The target was a YolD-like family protein from Virgibacillus: MQDRGTIKWTASTMMMPEQTAMLKKYFAETEHKEKPILDEQQLADINMKLQCALHNDLTVKVKHFKNHDYYHVKGKLKMINSKRCTLQLNDADHTEIAFENLLDVTVL

The starting binder was a 117-residue nanobody: QVQLVESGGGLVQAGDSLRLSCAASGRTSSIIIMGWFRQAPGKERERVASILTGGGGTDYADSVKGRFTISRDNAKRTLYLQMNTLKPEDTAVYYCAAQLINGYDYWGQGTQVTVSS

Folding the sequences together gives this model.
């Protein structure tokens, strides 16, 4: 039971793999975007624009967070789904966005 | 911060009506959906009804359609649930809930509704 047997040269070898892992992690982290924290005014603005666009059948451009990156989608609002807490658009892909991933809304 | 305070619960007979109220206070500008939930003893909390704060959308659980009506007074920031033709199965603690655009939600403390046969 031994002795987990790490031989002395293994520490030197392990440093080489560690340097490789650090480089891979650096590249991944520099490409990933973080989900921003919206303040109360930004949240109120988004809420107002969505409800206005829904009532007046306006086209919106929606910025949302997905897979560590920011995406935009444009279209009229199909509905605000109160069961799933999502926004649904009448775009080509029938995009559905959870409220927690909404970042910005622009009425076009 | 949002605070929700329910009122209007009580003990009634089957067939009676009750109107629940929920006063919302605090930073309510980012609330996009409000709703009523209920929890009977030994059961999971279930959605009863929901409404878009900007108007134009309500949704009801099948068990209450045609009997319950959700509504909102924009000026008073008050949510209502009109419960008609009450049944013993409607006995539960009723909770007011608010969903914010950032995905967070807030809950009231609940109000007991008891319907005796």
């Amino acid at each position: 039971m031994q002795d987990r047997g790490t031989i002395k040269w293994t520490a030197s070898t392990m440093m080489m793999p560690e340097q490789t892992a650090m480089l891979k992690k650096y590249f991944a982290e520099t490409e990933h975007k973080e989900k921003p924290i919206l303040d109360e005014q930004q949240l109120a603005d988004i809420n107002m624009k969505l409800q206005c666009a829904l009532h007046n059948d306006l086209t919106v451009k929606v910025k949302h967070f997905k897979n560590h990156d920011y995406y935009h989608v444009k279209g009229k609002l199909k509905m605000i789904n109160s069961k799933r807490c999502t926004l649904q658009l009448n775009d080509a892909d029938h995009t559905e966005i959870a409220f927690e991933n909404l970042l910005d809304v622009t009425v076009l | 911060q949002v605070q929700l305070v329910e009122s209007g619960g009580g003990l009634v007979q089957a067939g009676d009506s009750l109107r629940l109220s929920c006063a919302a206070s605090g930073r309510t500008s980012s609330i996009i959906i409000m709703g009523w939930f209920r929890q009977a003893p030994g059961k999971e909390r279930e959605r009863v009804a929901s409404i878009l704060t900007g108007g134009g959308g309500t949704d009801y659980a099948d068990s209450v359609k045609g009997r319950f009506t959700i509504s909102r007074d924009n000026a008073k920031r008050t949510l209502y649930l009109q419960m008609n033709t009450l049944k013993p199965e409607d006995t539960a603690v009723y909770y007011c809930a608010a969903q914010l655009i950032n995905g967070y939600d807030y809950w009231g403390q609940g109000t007991q509704v008891t319907v005796s046969s």

The site combined a target helix, carrying E40, L43, N47 and Q51, with a neighboring surface around I80, S82 and F99. The binder's CDR1 and CDR2 loops hydrogen-bonded to N47 and Q51, while its isoleucines I32, I33 and I101 covered much of the greasy surface.

All structures and binding effects here come from computation, and none was measured in a lab. Each step mutated the running best, the top design up to that point. Residues are numbered sequentially along each chain, not by an antibody scheme.

## Step 1: S29R

S29R on the binder: predicted binding went up against the starting design. In CDR1, S29 had made a backbone hydrogen bond to the target's N47. Arginine kept that bond and also leaned against the target's A44, so the longer side chain probably helped by covering more of the helix. Elsewhere, the binder's R47 no longer sat close to the like-charged target K83, and its I101 lost contact with the target's I46. S29R was carried forward.

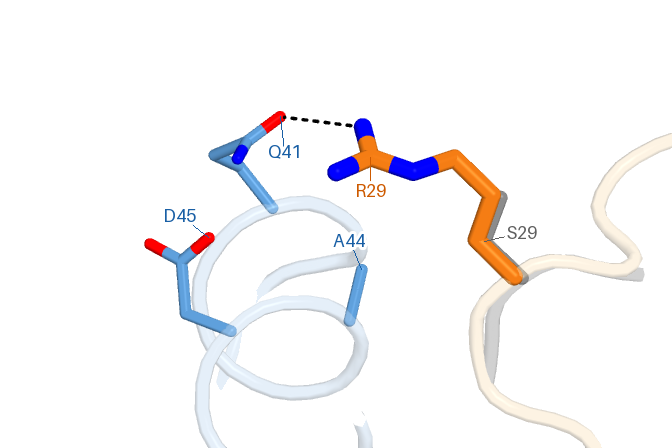
S29R, with the old side chain in gray, the new one in orange, and target residues Q41, A44 and D45 in blue. These views use one predicted model apiece and draw its polar contacts as dashes; the text goes by what most predictions agree on, which may be fewer bonds.

## Step 2: I101R

My read on I101R was a probable large loss in predicted affinity. This CDR3 isoleucine had nestled among the target's L43, N47, L50, F99 and L102, a mostly hydrophobic patch. With arginine, the binder could not be placed reliably on the target. Burying a long, charged side chain among those residues would likely be costly, and the mutation was dropped.

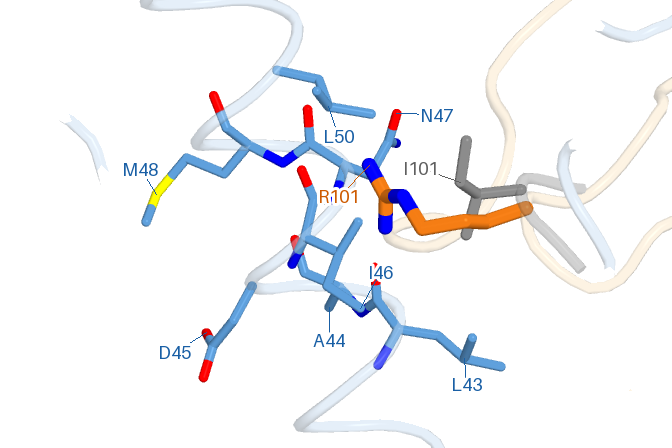
I101R laid onto the earlier design's pose, with target residues including L43, I46, N47 and L50.

## Step 3: G55R

The binder with G55R was expected to bind far less avidly than the running best. G55, in CDR2, had only grazed the target's Q51. The variant had no dependable binding geometry, so its contacts could not show whether charge, bulk or lost flexibility was responsible. Glycine stayed.

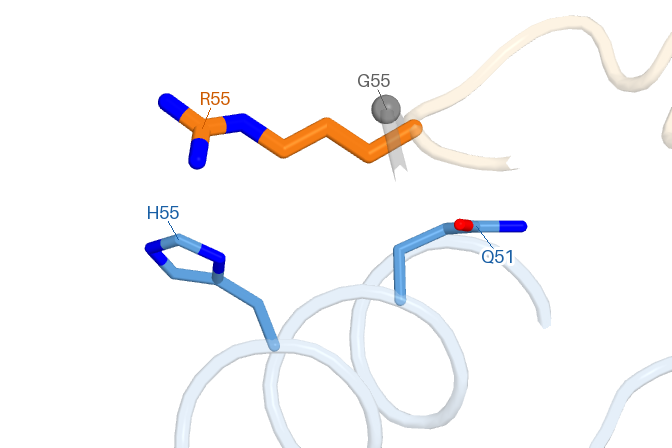
G55R with target residues Q51 and H55.

## Step 4: I101H

Computationally, the binder carrying I101H bound very unfavorably compared with the running best. Isoleucine's fit against the target's leucines and F99 gave way to an uncertain placement. Histidine is shorter than arginine and usually neutral, which suggested that charge was not the only concern here: a flat, polar ring is a poor copy of a branched hydrocarbon. It was not kept.

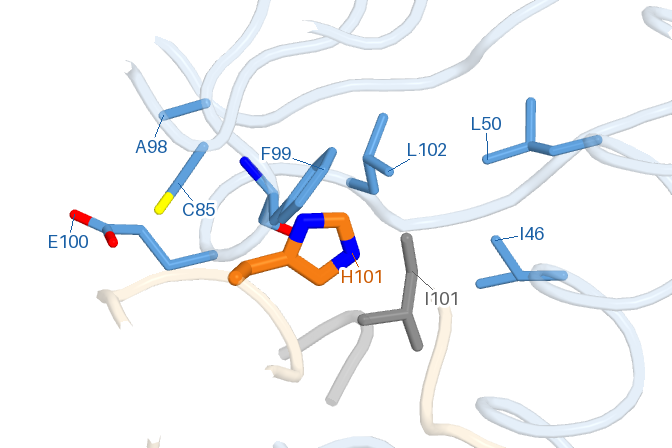
I101H overlaid on the earlier design's pose, with target residues including I46, L50, F99 and L102.

## Step 5: L100I and I101N

Together, L100I and I101N rendered the binder less potent in the prediction. In CDR3, L100 had made only glancing contact with the target's F99, and no clear arrangement emerged for the double mutant. Putting a polar amide into I101's hydrophobic patch was the likelier problem, but neither mutation was tried alone. Both were discarded.

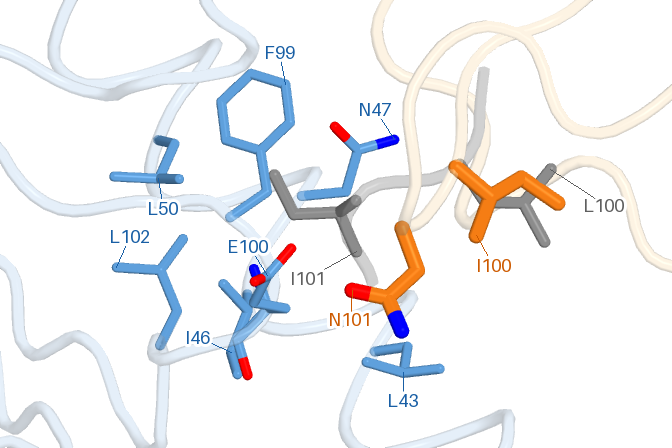
I101N and L100I laid onto the earlier design's pose, with target residues including L43, L50, F99 and E100.

## Step 6: G54K and I101L

The pair G54K and I101L was predicted to be highly unfavorable for binding. G54, in CDR2, had made a backbone hydrogen bond to the target's Q51, and the variant gave no trustworthy complex to inspect. Lysine may have disturbed that loop, or leucine, though just as greasy as isoleucine, may have branched in a way that fitted I101's patch poorly. The effects could not be separated, and neither mutation was kept.

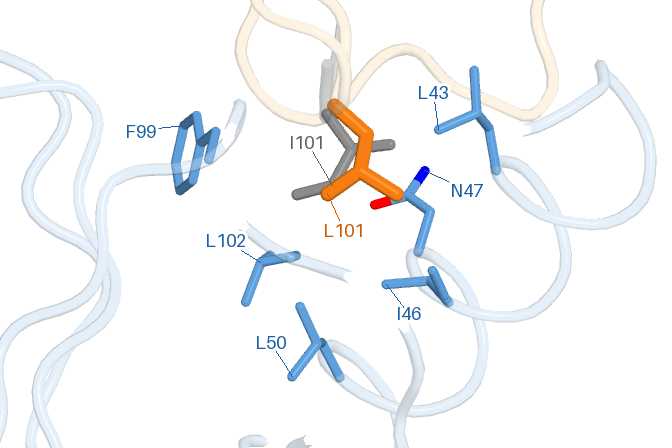
I101L overlaid on the earlier design's pose, with target residues including L43, I46, L50 and F99.

## Step 7: N102L

N102L on the binder: computed binding fell far below the running best. This CDR3 asparagine had rested against the target's L43, which might seem a natural partner for leucine. Yet the variant's position on the target was unresolved. The polar amide may have supported the loop's shape, though the contacts did not establish that. Asparagine remained.

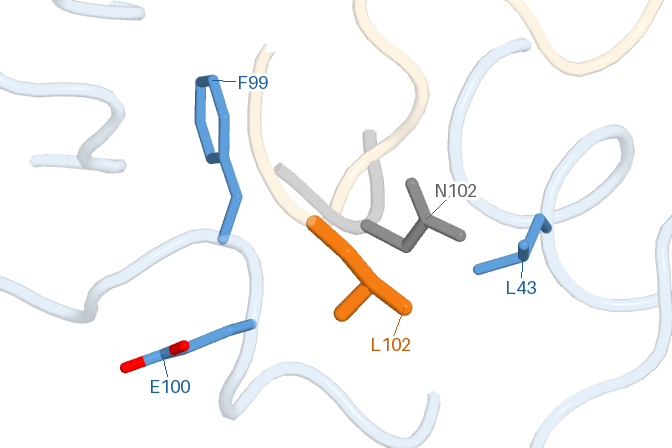
N102L with target residues L43, F99 and E100.

## Step 8: I32S and I33E

I read I32S with I33E as a probable steep loss in modelled affinity. In CDR1, I32 had packed against the target's I80 and F99, and I33 against its S82 and F99. A small hydroxyl side chain and a carboxylate presumably made poor cover for this largely nonpolar surface, and no convincing complex emerged. The pair was dropped, with each mutation's share unknown.

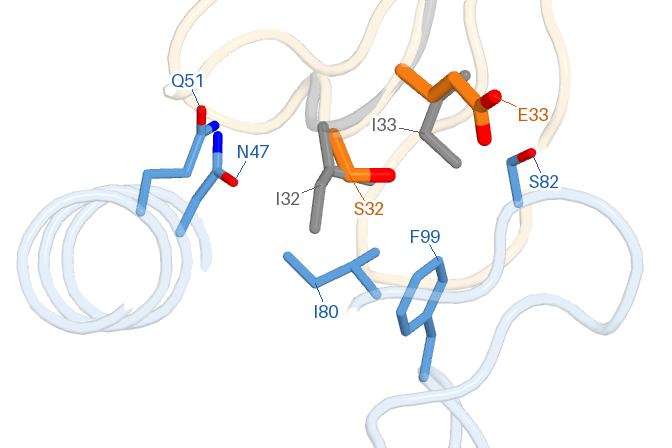
I33E and I32S laid onto the earlier design's pose, with target residues including I80, S82 and F99.

## Step 9: D59T

With D59T, the binder was predicted to bind much less avidly than the running best. D59, in CDR2, had only brushed the target's K83, and the threonine variant could not be positioned with confidence. Losing a negative charge near that lysine may have mattered, but so light a contact hardly explained so large a drop. Aspartate stayed.

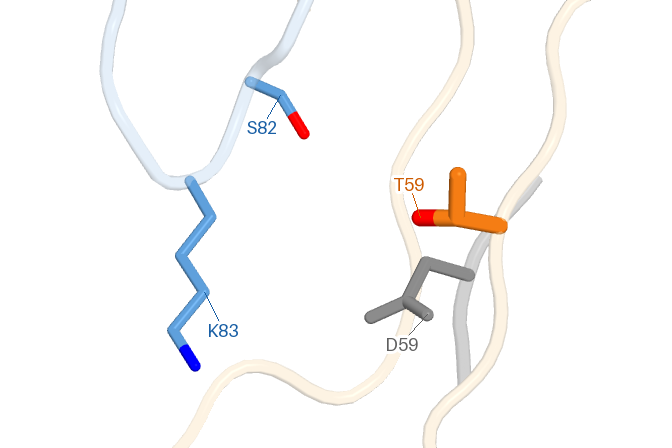
D59T with target residues S82 and K83.

## Step 10: S30T

Computationally, the binder carrying S30T bound favorably compared with the running best. Serine at this CDR1 position had touched the target's L43, while threonine reached both L43 and A44. Threonine keeps the hydroxyl and adds a methyl group, which plausibly suited this nonpolar stretch of helix. The binder's I33 also gained contact with the target's I80. S30T joined S29R in the running best.

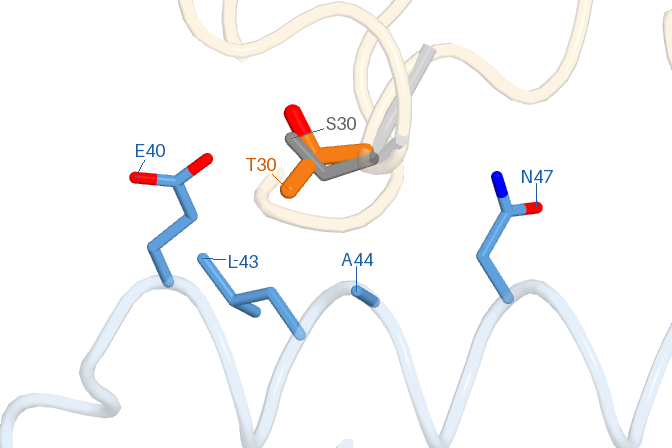
S30T with target residues E40, L43, A44 and N47.

## Step 11: G54I

G54I rendered the binder far less potent at binding, according to the prediction. Glycine had hydrogen-bonded through its backbone to the target's Q51, whereas the variant had no well-defined placement. Glycine allows backbone angles that a branched residue resists, so strain in CDR2 was one possible cause. The mutation was set aside.

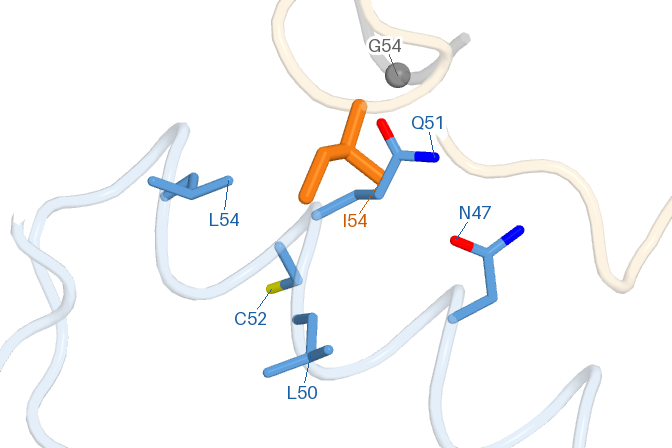
G54I overlaid on the earlier design's pose, with target residues including N47, L50 and Q51.

## Step 12: G103A

G103A was computed to be strongly unfavorable for binding. This CDR3 glycine had sat at the fringe of the target's F99 and E100, and adding just a methyl group left the complex uncertain. Those faint contacts offered little explanation, though glycine may have let the loop bend to present I101. It was retained.

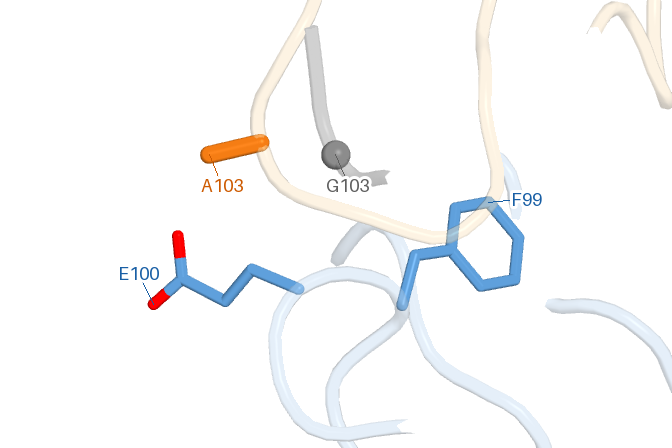
G103A laid onto the earlier design's pose, with target residues F99 and E100.

## Step 13: R27K and D105I

R27K plus D105I on the binder: predicted binding went down against the running best. In CDR1, lysine preserved arginine's packing against the target's E40 and formed a salt bridge with it. Position 105, in CDR3, had no lasting target contact before or after.

Elsewhere, the binder's T30 reached the target's E40, and its G57 gained a backbone hydrogen bond to S82. However, binder residues R29, I33 and I101 lost their packing against A44, I80 and N47, respectively. Those losses may have outweighed the gains, but could not be assigned to either mutation. The pair was not carried forward.

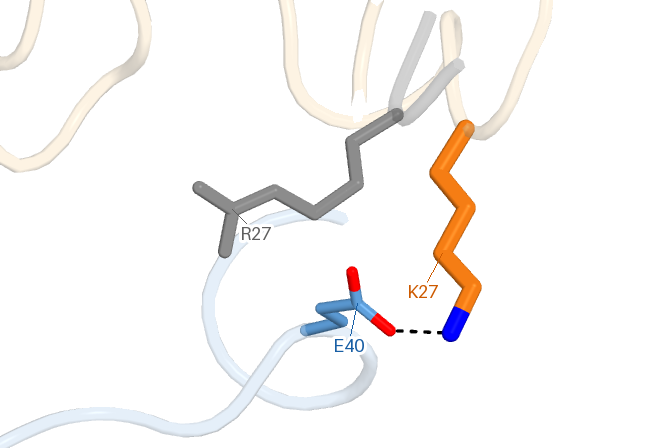
R27K with target residue E40.

## Step 14: N102H

My read on N102H was a probable large drop in computed affinity. Where asparagine had touched the target's L43, histidine contacted L38, L43 and E100 and hydrogen-bonded to the target backbone at E100 and L102. These richer contacts did not explain the loss. Taken with N102L, the result suggested that this CDR3 position preferred asparagine's particular size and polarity, and it stayed unchanged.

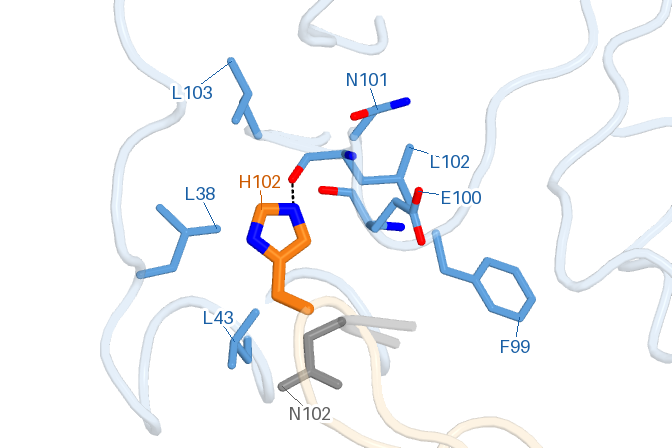
N102H with target residues including L38, L43, E100 and L102.

## Step 15: R27K and G55Y

The binder with R27K and G55Y was expected to bind far more avidly than the running best. K27 lay against the target's E40, as arginine had. Y55 spread across the target's Q51, C52 and H55, where glycine had scarcely reached Q51, and the binder's I32 gained contact with Q51 too.

The new packing pointed to tyrosine as the likelier contributor, although no variant isolated it. A broad, uncharged ring may have suited this part of the helix in a way that the arginine of step 3 did not. Both mutations were carried forward.

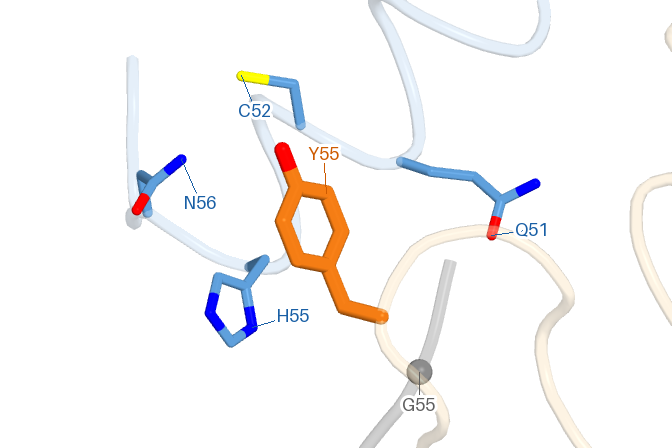
G55Y with target residues Q51, C52, H55 and N56.

## Step 16: G54I

Computationally, the binder carrying G54I, now beside Y55, bound unfavorably compared with the running best. This time the contacts were readable: isoleucine kept the backbone hydrogen bond to the target's Q51 and packed against N47, M48 and Q51. The binder's I32 also gained a backbone hydrogen bond to Q51. The contacts therefore did not account for the loss, though a cost in loop conformation would fit both this result and step 11. Glycine stayed.

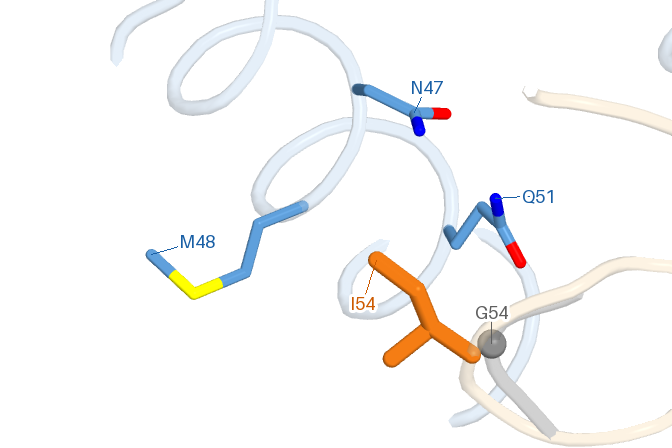
G54I with target residues N47, M48 and Q51.

## The final design

The best design came from step 15 and carried R27K, S29R, S30T and G55Y. Its interface was modelled with confidence, and its predicted binding was far better than the start's.

Its sequence was: QVQLVESGGGLVQAGDSLRLSCAASGKTRTIIIMGWFRQAPGKERERVASILTGYGGTDYADSVKGRFTISRDNAKRTLYLQMNTLKPEDTAVYYCAAQLINGYDYWGQGTQVTVSS

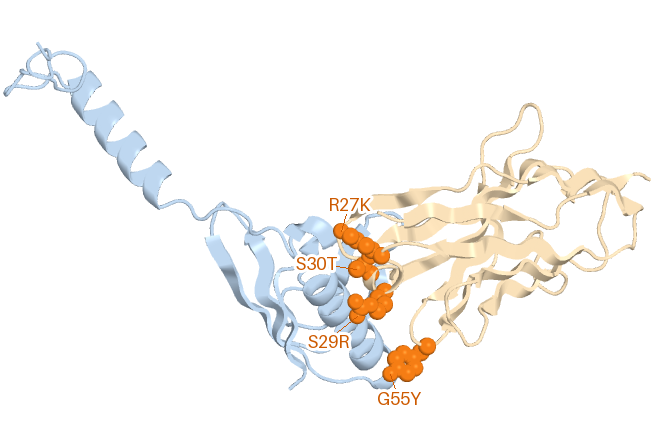
The whole final complex, with the target in pale blue, the binder in pale orange, and the side chains of K27, R29, T30 and Y55 as orange spheres.

## What this target wants

The predictions favored a core of branched, hydrophobic side chains: binder I101 against the target's L43, I46, F99 and L102, and binder I32 and I33 over the surface formed by I80, S82 and F99. Around that core, the binder's R29 and I31 made backbone hydrogen bonds to the target's N47, while its T53 and G54 bonded to Q51.

The predicted gains came with broader coverage of the target helix. They favored a long arginine at binder position 29 and threonine at 30, near the target's L43 and A44. They also favored an aromatic tyrosine at 55, against the target's Q51, C52 and H55, in combination with a positive lysine at 27 beside E40.

The predictions argued against polar or charged replacements for the core isoleucines, and against arginine at 55. They also favored leaving the binder's G54, D59, N102 and G103 alone, even where the original hardly met the target or a replacement touched more of it.